Reading an antibody interface on a YchJ family protein

The target is a YchJ family protein from Actinomycetes, possibly just one domain of it. Its binding site combines a hydrophobic patch, where helices meet a beta sheet, with exposed strands and acidic loops.

Target sequence: SPTTKALYRERISAFVVGDAGYLLRTWHPATRPARLDVEGTADGPRWTGLEILTTTGGSAFHAEGTVAFRAHYTTADGPGVQEEHSRFLRHEGLWVYHSAL

The starting antibody Fv: VH: QVQLVQSGAEVKKPGASVKLSCKASGFISRYGITSWVRQAPGQGLEWMGEIDLRDGETNYAQKFQGRVTITADTSTSTAYMELSSLRSEDTAVYYCARGTPVPNPFTGSTVYNPFASWGQGTLVTVSS VL: DIQMTQSPSSLSASVGDKVTITCHASQGISILLAWYQQKPGKAPKPLIYAADELLSGVPSRFSGGGSGADYTLTISSLQPEDFATYYCQQHRRPPWTFGQGTKVEIK

Modelled complex:
């Protein structure tokens, strides 16, 4: 993807359809988990939405980018939301997700 | 919503220990965390520690490290908190409360829901 | 540890008044701020999570806001049942910490 915003939207789509392989392939090797379970259990959280709040950097001319977003979910105890600030870097010329800030 | 029912009031002398229970009624998800929060008379709320019901892992506030032990019996849906070496300043209402850890597979981060369910509270009085 | 400071410690108000309570965190908490209502002899009752999300059954006169380190709880028109003590709590990361509370009393 040419920008972190574009990569972020592709990763949202992969998350929605449960494509763990794409999420792992677009994850920086230094921070990548060995496995990723994108399907919830009957008792665990179910992710219902992701929204972008702000972005910095991440254009074709940047070496780093950030995305702030809200992730919405439901649990057996009720709905919830988390807000995250994600760092993106180039790895071997491609944008990848690096870590939460 | 899950109902949390706590054991009855306790009167203790300084130096003793107390063990309180917190039983969840009805069906509950084992995907959750039981915390203990206390409130001294006329004072605010103070988190003491928690147990993750999935794996039994505990996390204690530094102030109580070494004096508090939190356990759970998942077969009876009951969590326990034991506080040792009691002092008069440990006089308080002790609440259990249920929260939810939410791992985010998209970012690798874990975020915690606030306490959705609270027990009725247990008064512990420590007097000489 | 993330320290939470609530203001004011207490206030007196009349039915119908607008009430605003503030909560300051010692570092940013990324909107992960909850509000609780507590009446004497009762456990705290959750009202708001994630700074501005009302729980089911909470009257619309309650609202929350804020970001970063600074948050507010607003009651737009105080009702008799709203006289209680209110606590904020960060749910960003352990140890879970609460503000010292704001007692809302009848004038």
């Amino acid at each position: 993807s040419p920008t972190t915003k574009a990569l972020y939207r592709e990763r949202i789509s992969a998350f929605v359809v449960g494509d763990a392989g794409y999420l792992l392939r677009t994850w920086h090797p230094a921070t990548r988990p060995a496995r990723l379970d994108v399907e919830g259990t009957a008792d665990g959280p179910r992710w219902t939405g992701l929204e972008i709040l702000t972005t910095t950097g991440g254009s074709a001319f940047h070496a780093e980018g950030t995305v702030a977003f809200r992730a919405h979910y439901t649990t057996a105890d009720g709905p919830g939301v988390q807000e995250e600030h994600s760092r993106f870097l180039r790895h071997e010329g491609l944008w990848v997700y690096h870590s939460a800030l | 919503q899950v109902q949390l029912v706590q054991s009855g009031a306790e009167v203790k002398k300084p130096g003793a220990s107390v063990k309180l229970s917190c039983k969840a009624s009805g069906f509950i998800s084992r995907y959750g965390i039981t915390s203990w929060v206390r409130q001294a008379p006329g004072q605010g709320l103070e988190w003491m520690g928690e147990i993750d019901l999935r794996d039994g892992e505990t996390n204690y506030a530094q102030k109580f490290q070494g004096r508090v032990t939190i356990t759970a019996d998942t077969s009876t849906s009951t969590a326990y908190m034991e506080l040792s070496s009691l002092r008069s300043e440990d006089t308080a209402v002790y609440y259990c409360a249920r929260g939810t850890p939410v791992p985010n597979p998209f970012t690798g981060s874990t975020v915690y829901n606030p306490f959705a369910s609270w027990g009725q509270g247990t008064l512990v009085t420590v007097s000489s | 540890d993330i320290q939470m400071t609530q203001s004011p410690s207490s206030l007196s108000a009349s039915v119908g008044d607008k009430v605003t309570i503030t909560c300051h965190a010692s570092q940013g908490i990324s909107i992960l701020l909850a509000w609780y209502q507590q009446k004497p002899g009762k456990a705290p009752k959750p009202l708001i999570y994630a700074a501005d999300e009302l729980l089911s059954g909470v009257p619309s006169r309650f609202s929350g806001g804020g970001s970063g380190a600074d948050y507010t709880l607003t009651i737009s028109s105080l009702q008799p049942e709203d006289f209680a003590t209110y606590y904020c709590q960060q749910h960003r990361r352990p140890p879970w910490t609460f503000g010292q509370g704001t007692k809302v009393e009848i004038k």

Numbering runs sequentially along each chain, with no antibody scheme applied. Every structure and binding effect here is computed, and none is measured.

At the start, heavy-chain CDR-H3 reaches into the hydrophobic patch around target I12, F15 and F69, while the light chain lies along target P79 to E83. Each variant is made from, and compared with, the best design so far, called the current lead.

1. Heavy-chain S109G with heavy-chain A116D is far inferior by the score. The original residues only graze the target, S109 at target E84 and A100, and A116 at target D77. The variant has no reliable pose. A new carboxylate beside D77 could be repelled and glycine could loosen the loop, but the pair does not separate these possibilities.

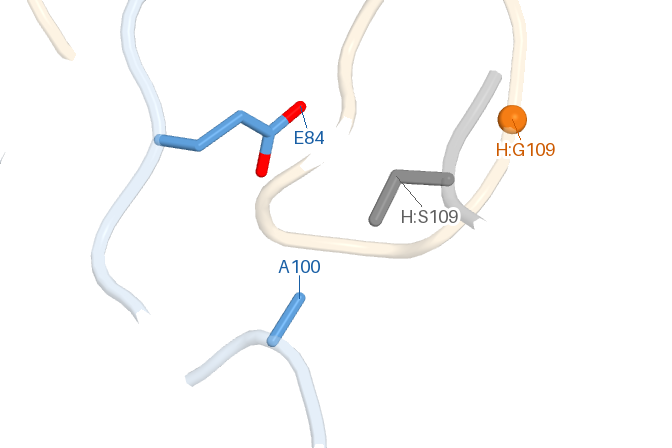
Heavy-chain S109G near target E84 and A100, overlaid on the earlier pose, with the old side chain gray, the new one orange and target residues blue. Throughout, dashed lines are the polar contacts of just the one model drawn; the discussion ignores those that don't recur across predictions.

2. Heavy-chain N104S leaves the score about level, and the current lead stays. Asparagine packs against target W47 and Q82 and hydrogen-bonds to Q82. Serine keeps only the hydrogen bond, suggesting that a small polar group is enough here.

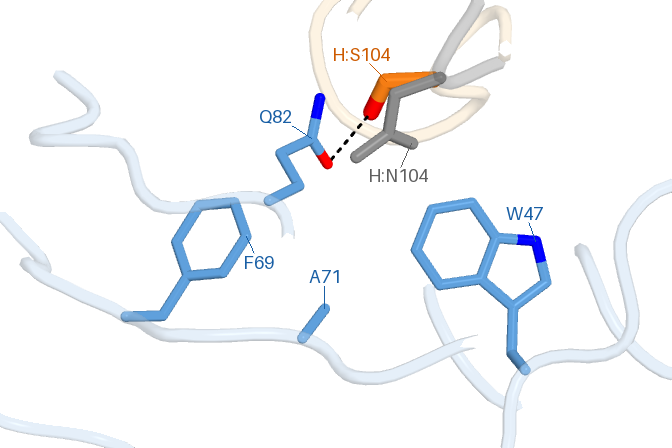
Heavy-chain N104S with target W47, F69, A71 and Q82.

3. Heavy-chain R98Y is inferior by the score. Arginine forms a salt bridge with target D77, which neutral tyrosine cannot reproduce. The variant cannot be placed with confidence, so the lost charge pair is a likely but unconfirmed cause.

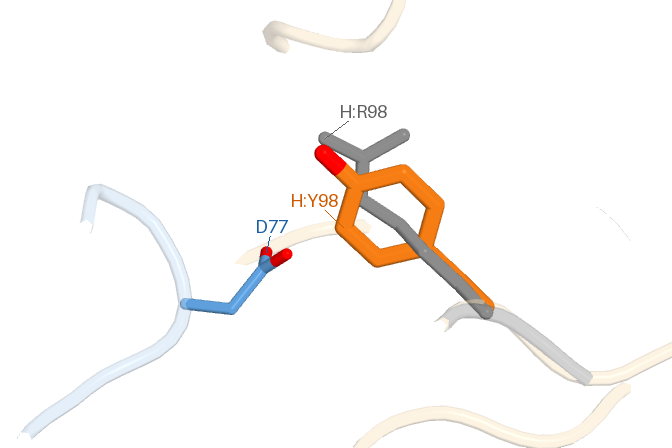
Heavy-chain R98Y near target D77, overlaid on the earlier pose.

4. Pairing heavy-chain F106I with light-chain I31T gives a variant inferior by the score. Heavy-chain F106 sits against target Y8, I12, F15, L23 and F69, and light-chain I31 against target E83. Both replacements shrink a hydrophobic side chain, but with no dependable pose, neither can be singled out.

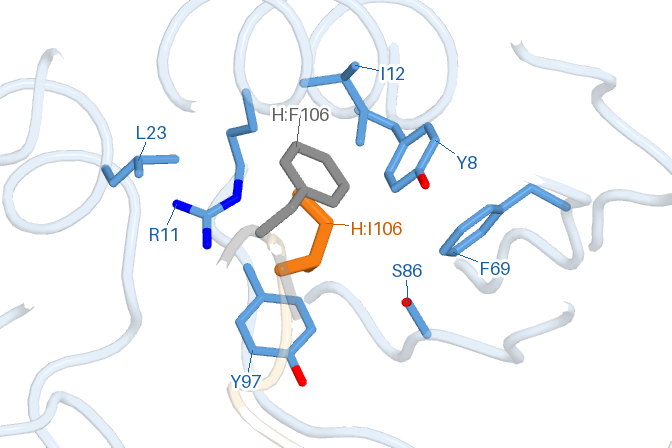
Heavy-chain F106I among target Y8, R11, I12, L23 and F69.

5. Heavy-chain F106M with heavy-chain A116H is far superior by the score and becomes the current lead. Methionine packs on target Y8, R11 and I12, retaining the backbone hydrogen bond to R11. Where alanine hardly reached target D77, histidine covers D77, G78 and P79 and hydrogen-bonds to the P79 backbone. Light-chain L55 also gains contact with P79. A flexible fit in the patch and better coverage of this turn are both plausible, and the credit belongs to the pair.

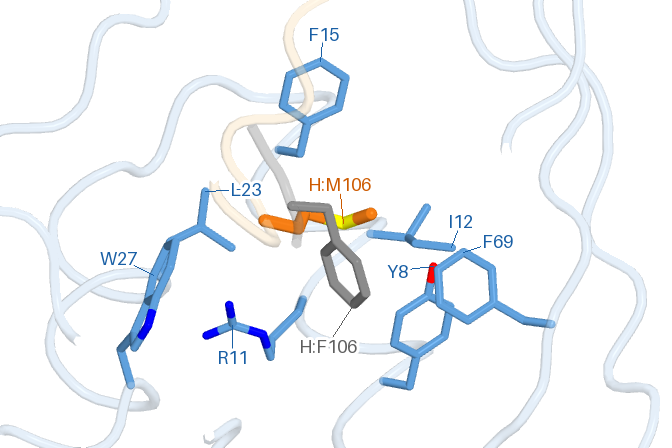
Heavy-chain F106M among target Y8, R11, I12, F15 and F69.

6. With heavy-chain G108W, the score hardly moves, and the replacement is not kept. Glycine has no steady contact, whereas tryptophan spreads over target F15, G18, A20, L23, L36 and V38. The contacts do not explain why so much added packing brings no predicted gain.

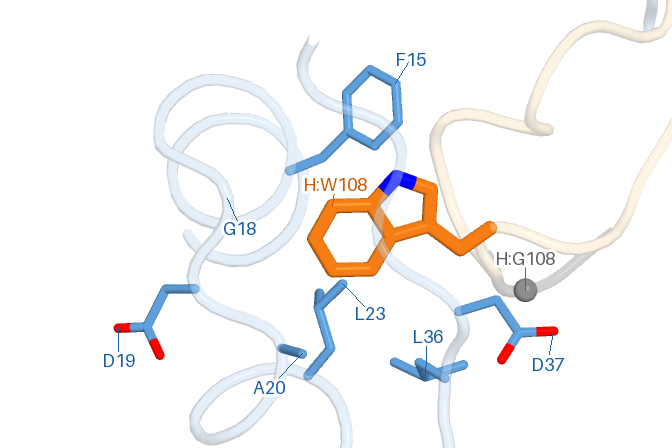
Heavy-chain G108W near target F15, G18, A20, L23 and L36, with the old binder overlaid on the new pose.

7. Heavy-chain G108Y is superior by the score and is carried forward. Tyrosine fills the space glycine leaves empty, packing on target F15, L23 and V38 and hydrogen-bonding to the F15 backbone. Both aromatic variants also bring heavy-chain P105 against target F69, so the distinguishing feature may be tyrosine's hydrogen bond.

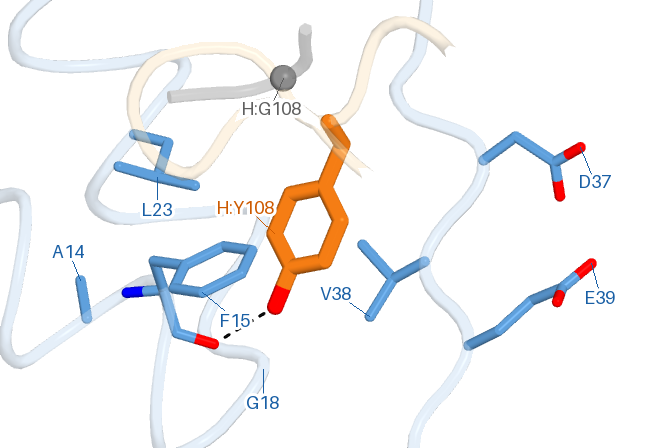
Heavy-chain G108Y near target F15, L23 and V38, with the old binder overlaid on the new pose.

8. Heavy-chain P105I also proves superior by the score, making it the current lead. Proline touches target F15, W47 and F69. Isoleucine keeps these, adds I12 and A71, and makes a backbone hydrogen bond to target Q82. Its branched side chain probably fills the patch better, and it has the backbone NH that proline lacks. A few contacts elsewhere disappear, including that of heavy-chain V102 with target W47.

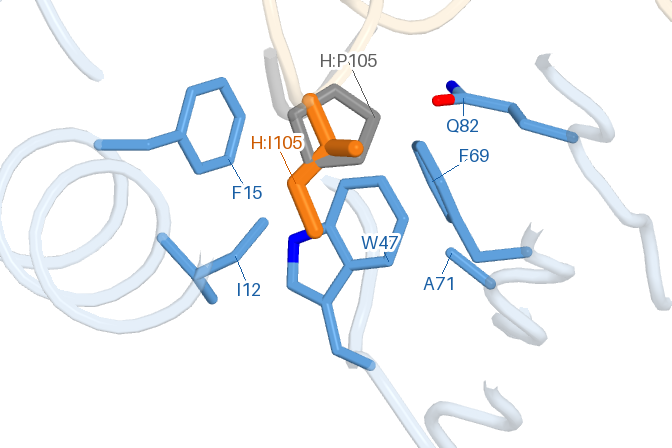
Heavy-chain P105I among target I12, F15, W47, F69, A71 and Q82.

9. Light-chain Y49Q, a framework replacement, is inferior by the score. Tyrosine lies across target P79, G80 and V81, while glutamine offers only a hydrogen bond to the P79 backbone. Heavy-chain H116 loses its own bond to that backbone, and heavy-chain N113 stops packing on target Y73. The ring seems to support its neighbors as well as cover the strand.

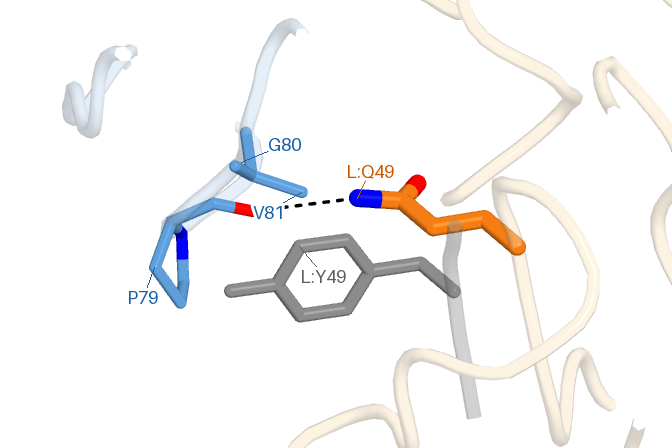
Light-chain Y49Q beside target P79, G80 and V81.

10. Light-chain Y49W comes out far inferior by the score. Tryptophan packs on target G78 and P79, giving up G80 and V81. Heavy-chain H116 gains a hydrogen bond to target D77, but heavy-chain R98 loses its salt bridge there, and heavy-chain N113 again loses packing on target Y73. Aromatic character alone appears insufficient, perhaps because the larger ring disturbs a tight junction between the chains.

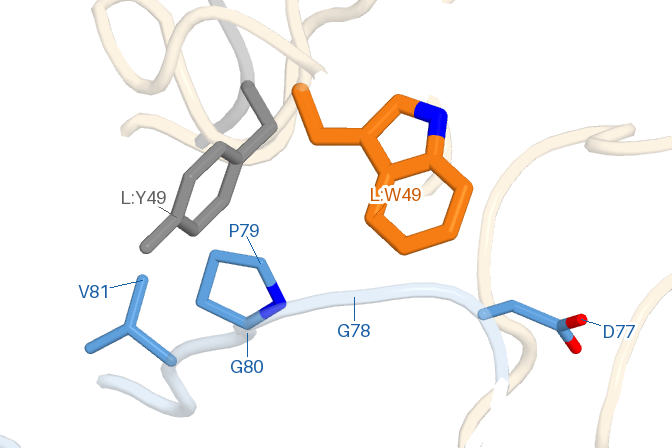
Light-chain Y49W beside target D77 through V81.

11. Heavy-chain T100S is about even by the score and is not adopted. Both residues pack on target T75 and hydrogen-bond to target D77, so threonine's methyl group looks dispensable when the hydroxyl remains.

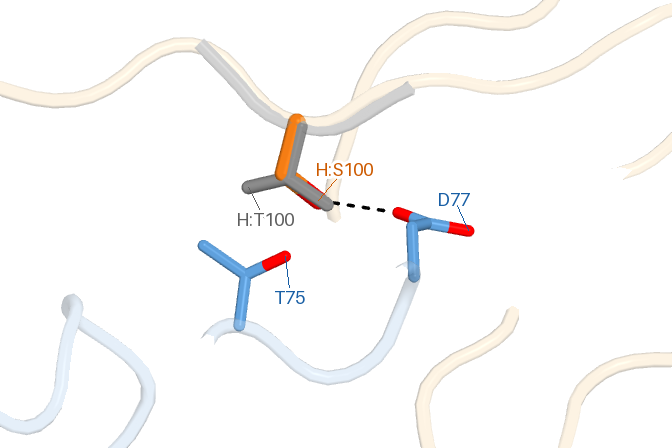
Heavy-chain T100S with target T75 and D77.

12. Together, heavy-chain N113M and light-chain Y49K are far inferior by the score. Methionine gives up asparagine's hydrogen bond and packing with target Y73, barely reaching it. Lysine also just brushes Y73, leaving the tyrosine's contacts with target P79 to V81 unfilled. The result fits the other light-chain 49 variants, so the cost of methionine itself is unknown.

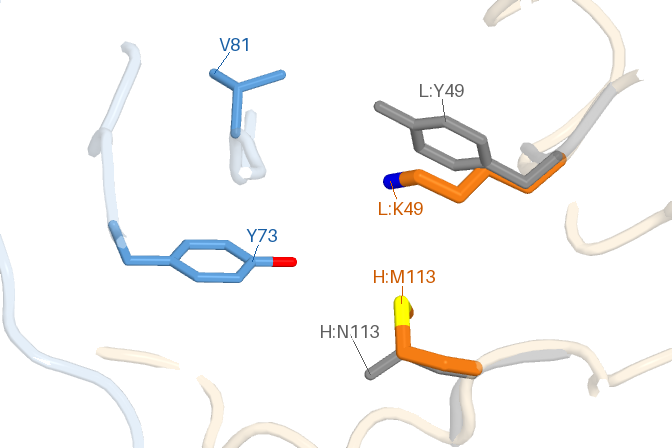
Light-chain Y49K and heavy-chain N113M near target Y73 and V81, with the old binder overlaid on the new pose.

13. Heavy-chain S29W, in CDR-H1, makes little difference to the score and is left out. Serine by now only skims target A76, and tryptophan finds no steady contact. The extra bulk probably lies outside the interface.

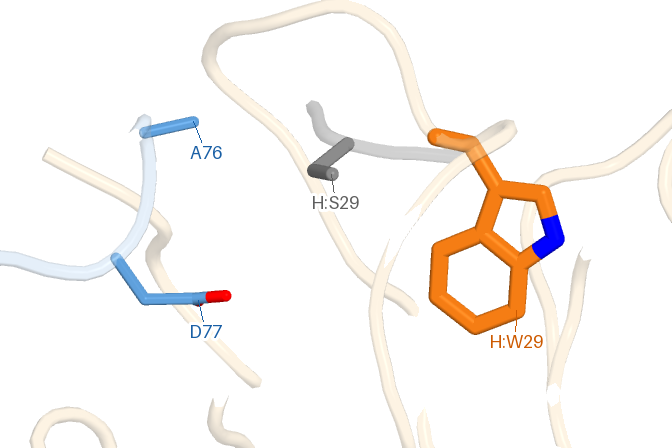
Heavy-chain S29W near target A76 and D77.

14. Heavy-chain N113D roughly ties with the current lead, which stays. Aspartate keeps both the packing and the hydrogen bond with target Y73. Shape and a hydrogen-bonding oxygen seem to matter more here than charge.

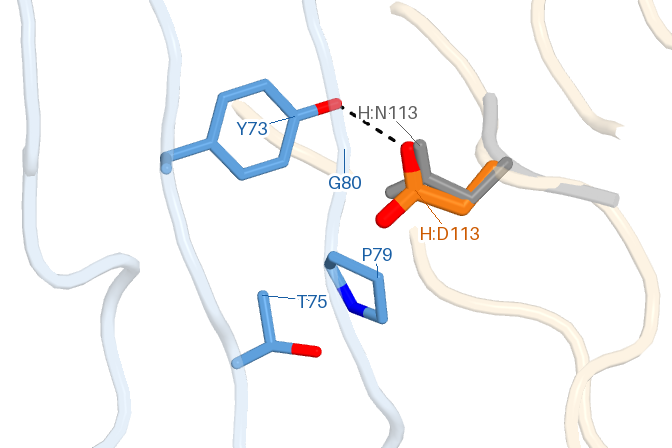
Heavy-chain N113D with target Y73, T75, P79 and G80.

15. Heavy-chain Y31K with heavy-chain H116L is comparable by the score, and neither is retained. Lysine trades tyrosine's packing on target T41 for a salt bridge with target D43, which both residues touch. Leucine still covers target D77 to P79 but lacks histidine's hydrogen bond, while heavy-chain S117 gains one to D77. Each replacement may be harmless, or their effects may cancel.

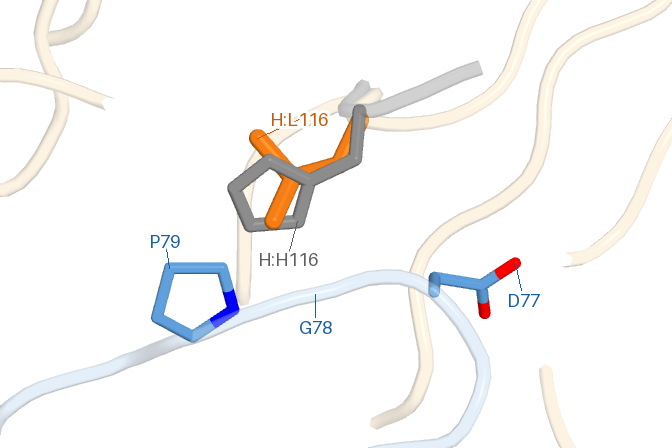
Heavy-chain H116L against target D77, G78 and P79.

16. The score rates light-chain E53D, in CDR-L2, as inferior. Glutamate forms a salt bridge with target R70, whereas aspartate makes only a glancing contact with target H72. The charge is unchanged, so the shorter reach is the likely problem, and scattered new packing elsewhere does not compensate.

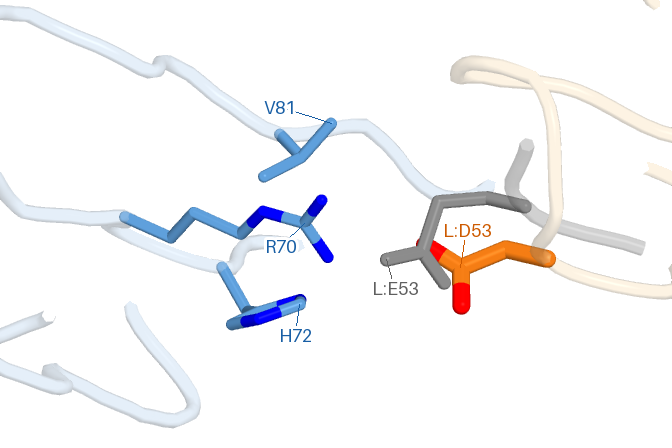
Light-chain E53D near target R70, H72 and V81.

17. Heavy-chain T100Q with light-chain A50Y is far inferior by the score. Glutamine stays against target T75, bonds to the target D43 backbone and holds target D77 through its own backbone. Tyrosine, unlike the barely engaged alanine, packs on target G80 and V81 and hydrogen-bonds to target Y73. However, light-chain Y49 and heavy-chain N113 lose packing, and heavy-chain H116 shifts its hydrogen bond from target P79 to D77. Crowding by either larger residue could be responsible.

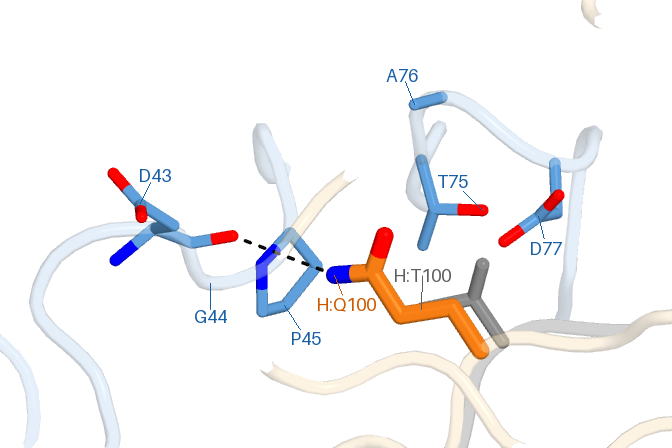
Heavy-chain T100Q near target D43, T75 and D77.

18. Heavy-chain N104R is inferior by the score. In the current lead, asparagine hydrogen-bonds to target E84. Arginine makes a salt bridge there and bonds to the target E83 backbone, but heavy-chain I105 loses contact with target A71, and heavy-chain M106 shifts and loses its backbone bond to target R11. Given that serine was tolerated earlier, the long side chain probably unsettles the loop tip.

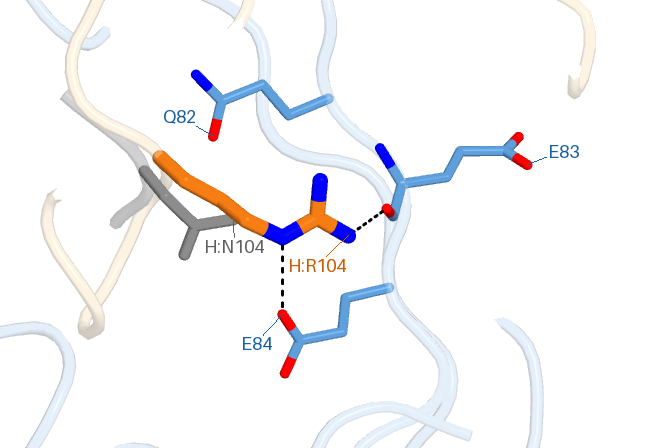
Heavy-chain N104R beside target Q82, E83 and E84.

The best design overall is variant 8, which carries heavy-chain P105I, F106M, G108Y and A116H with an unchanged light chain. It is far superior to the start by the score, and its predicted interface is confident.

Final sequence: VH: QVQLVQSGAEVKKPGASVKLSCKASGFISRYGITSWVRQAPGQGLEWMGEIDLRDGETNYAQKFQGRVTITADTSTSTAYMELSSLRSEDTAVYYCARGTPVPNIMTYSTVYNPFHSWGQGTLVTVSS VL: DIQMTQSPSSLSASVGDKVTITCHASQGISILLAWYQQKPGKAPKPLIYAADELLSGVPSRFSGGGSGADYTLTISSLQPEDFATYYCQQHRRPPWTFGQGTKVEIK

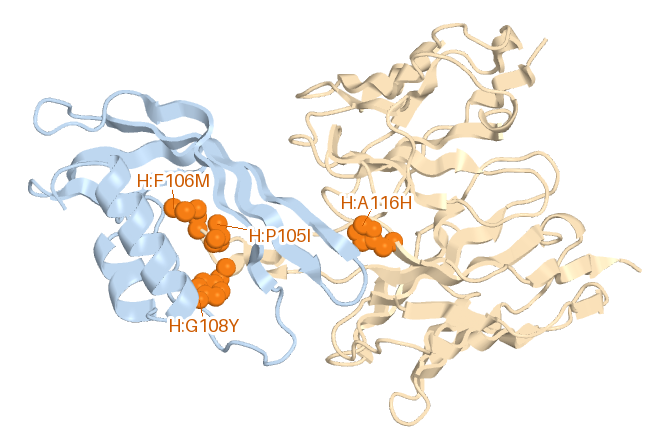
The final complex, with the target pale blue, the binder pale orange and the side chains that differ from the start as orange spheres.

For this target, the predictions favor a CDR-H3 tip that fills the hydrophobic patch and also makes backbone hydrogen bonds. That means isoleucine at heavy-chain 105 against target I12, F15, W47 and F69, and tyrosine at heavy-chain 108, bonded to the target F15 backbone. Methionine at heavy-chain 106 and histidine at heavy-chain 116 are favored as a pair, with the latter covering target D77 to P79.

Around that core, they favor arginine at heavy-chain 98 for target D77, tyrosine at light-chain 49 over target P79 to V81, and glutamate's full reach at light-chain 53 for target R70. Small polar side chains suit heavy-chain 100, 104 and 113. Avoid replacing light-chain Y49 or putting arginine at heavy-chain 104, and be wary of enlarging heavy-chain 100 and light-chain 50 together. In these models, a new contact is often a poor trade when it displaces those of its neighbors.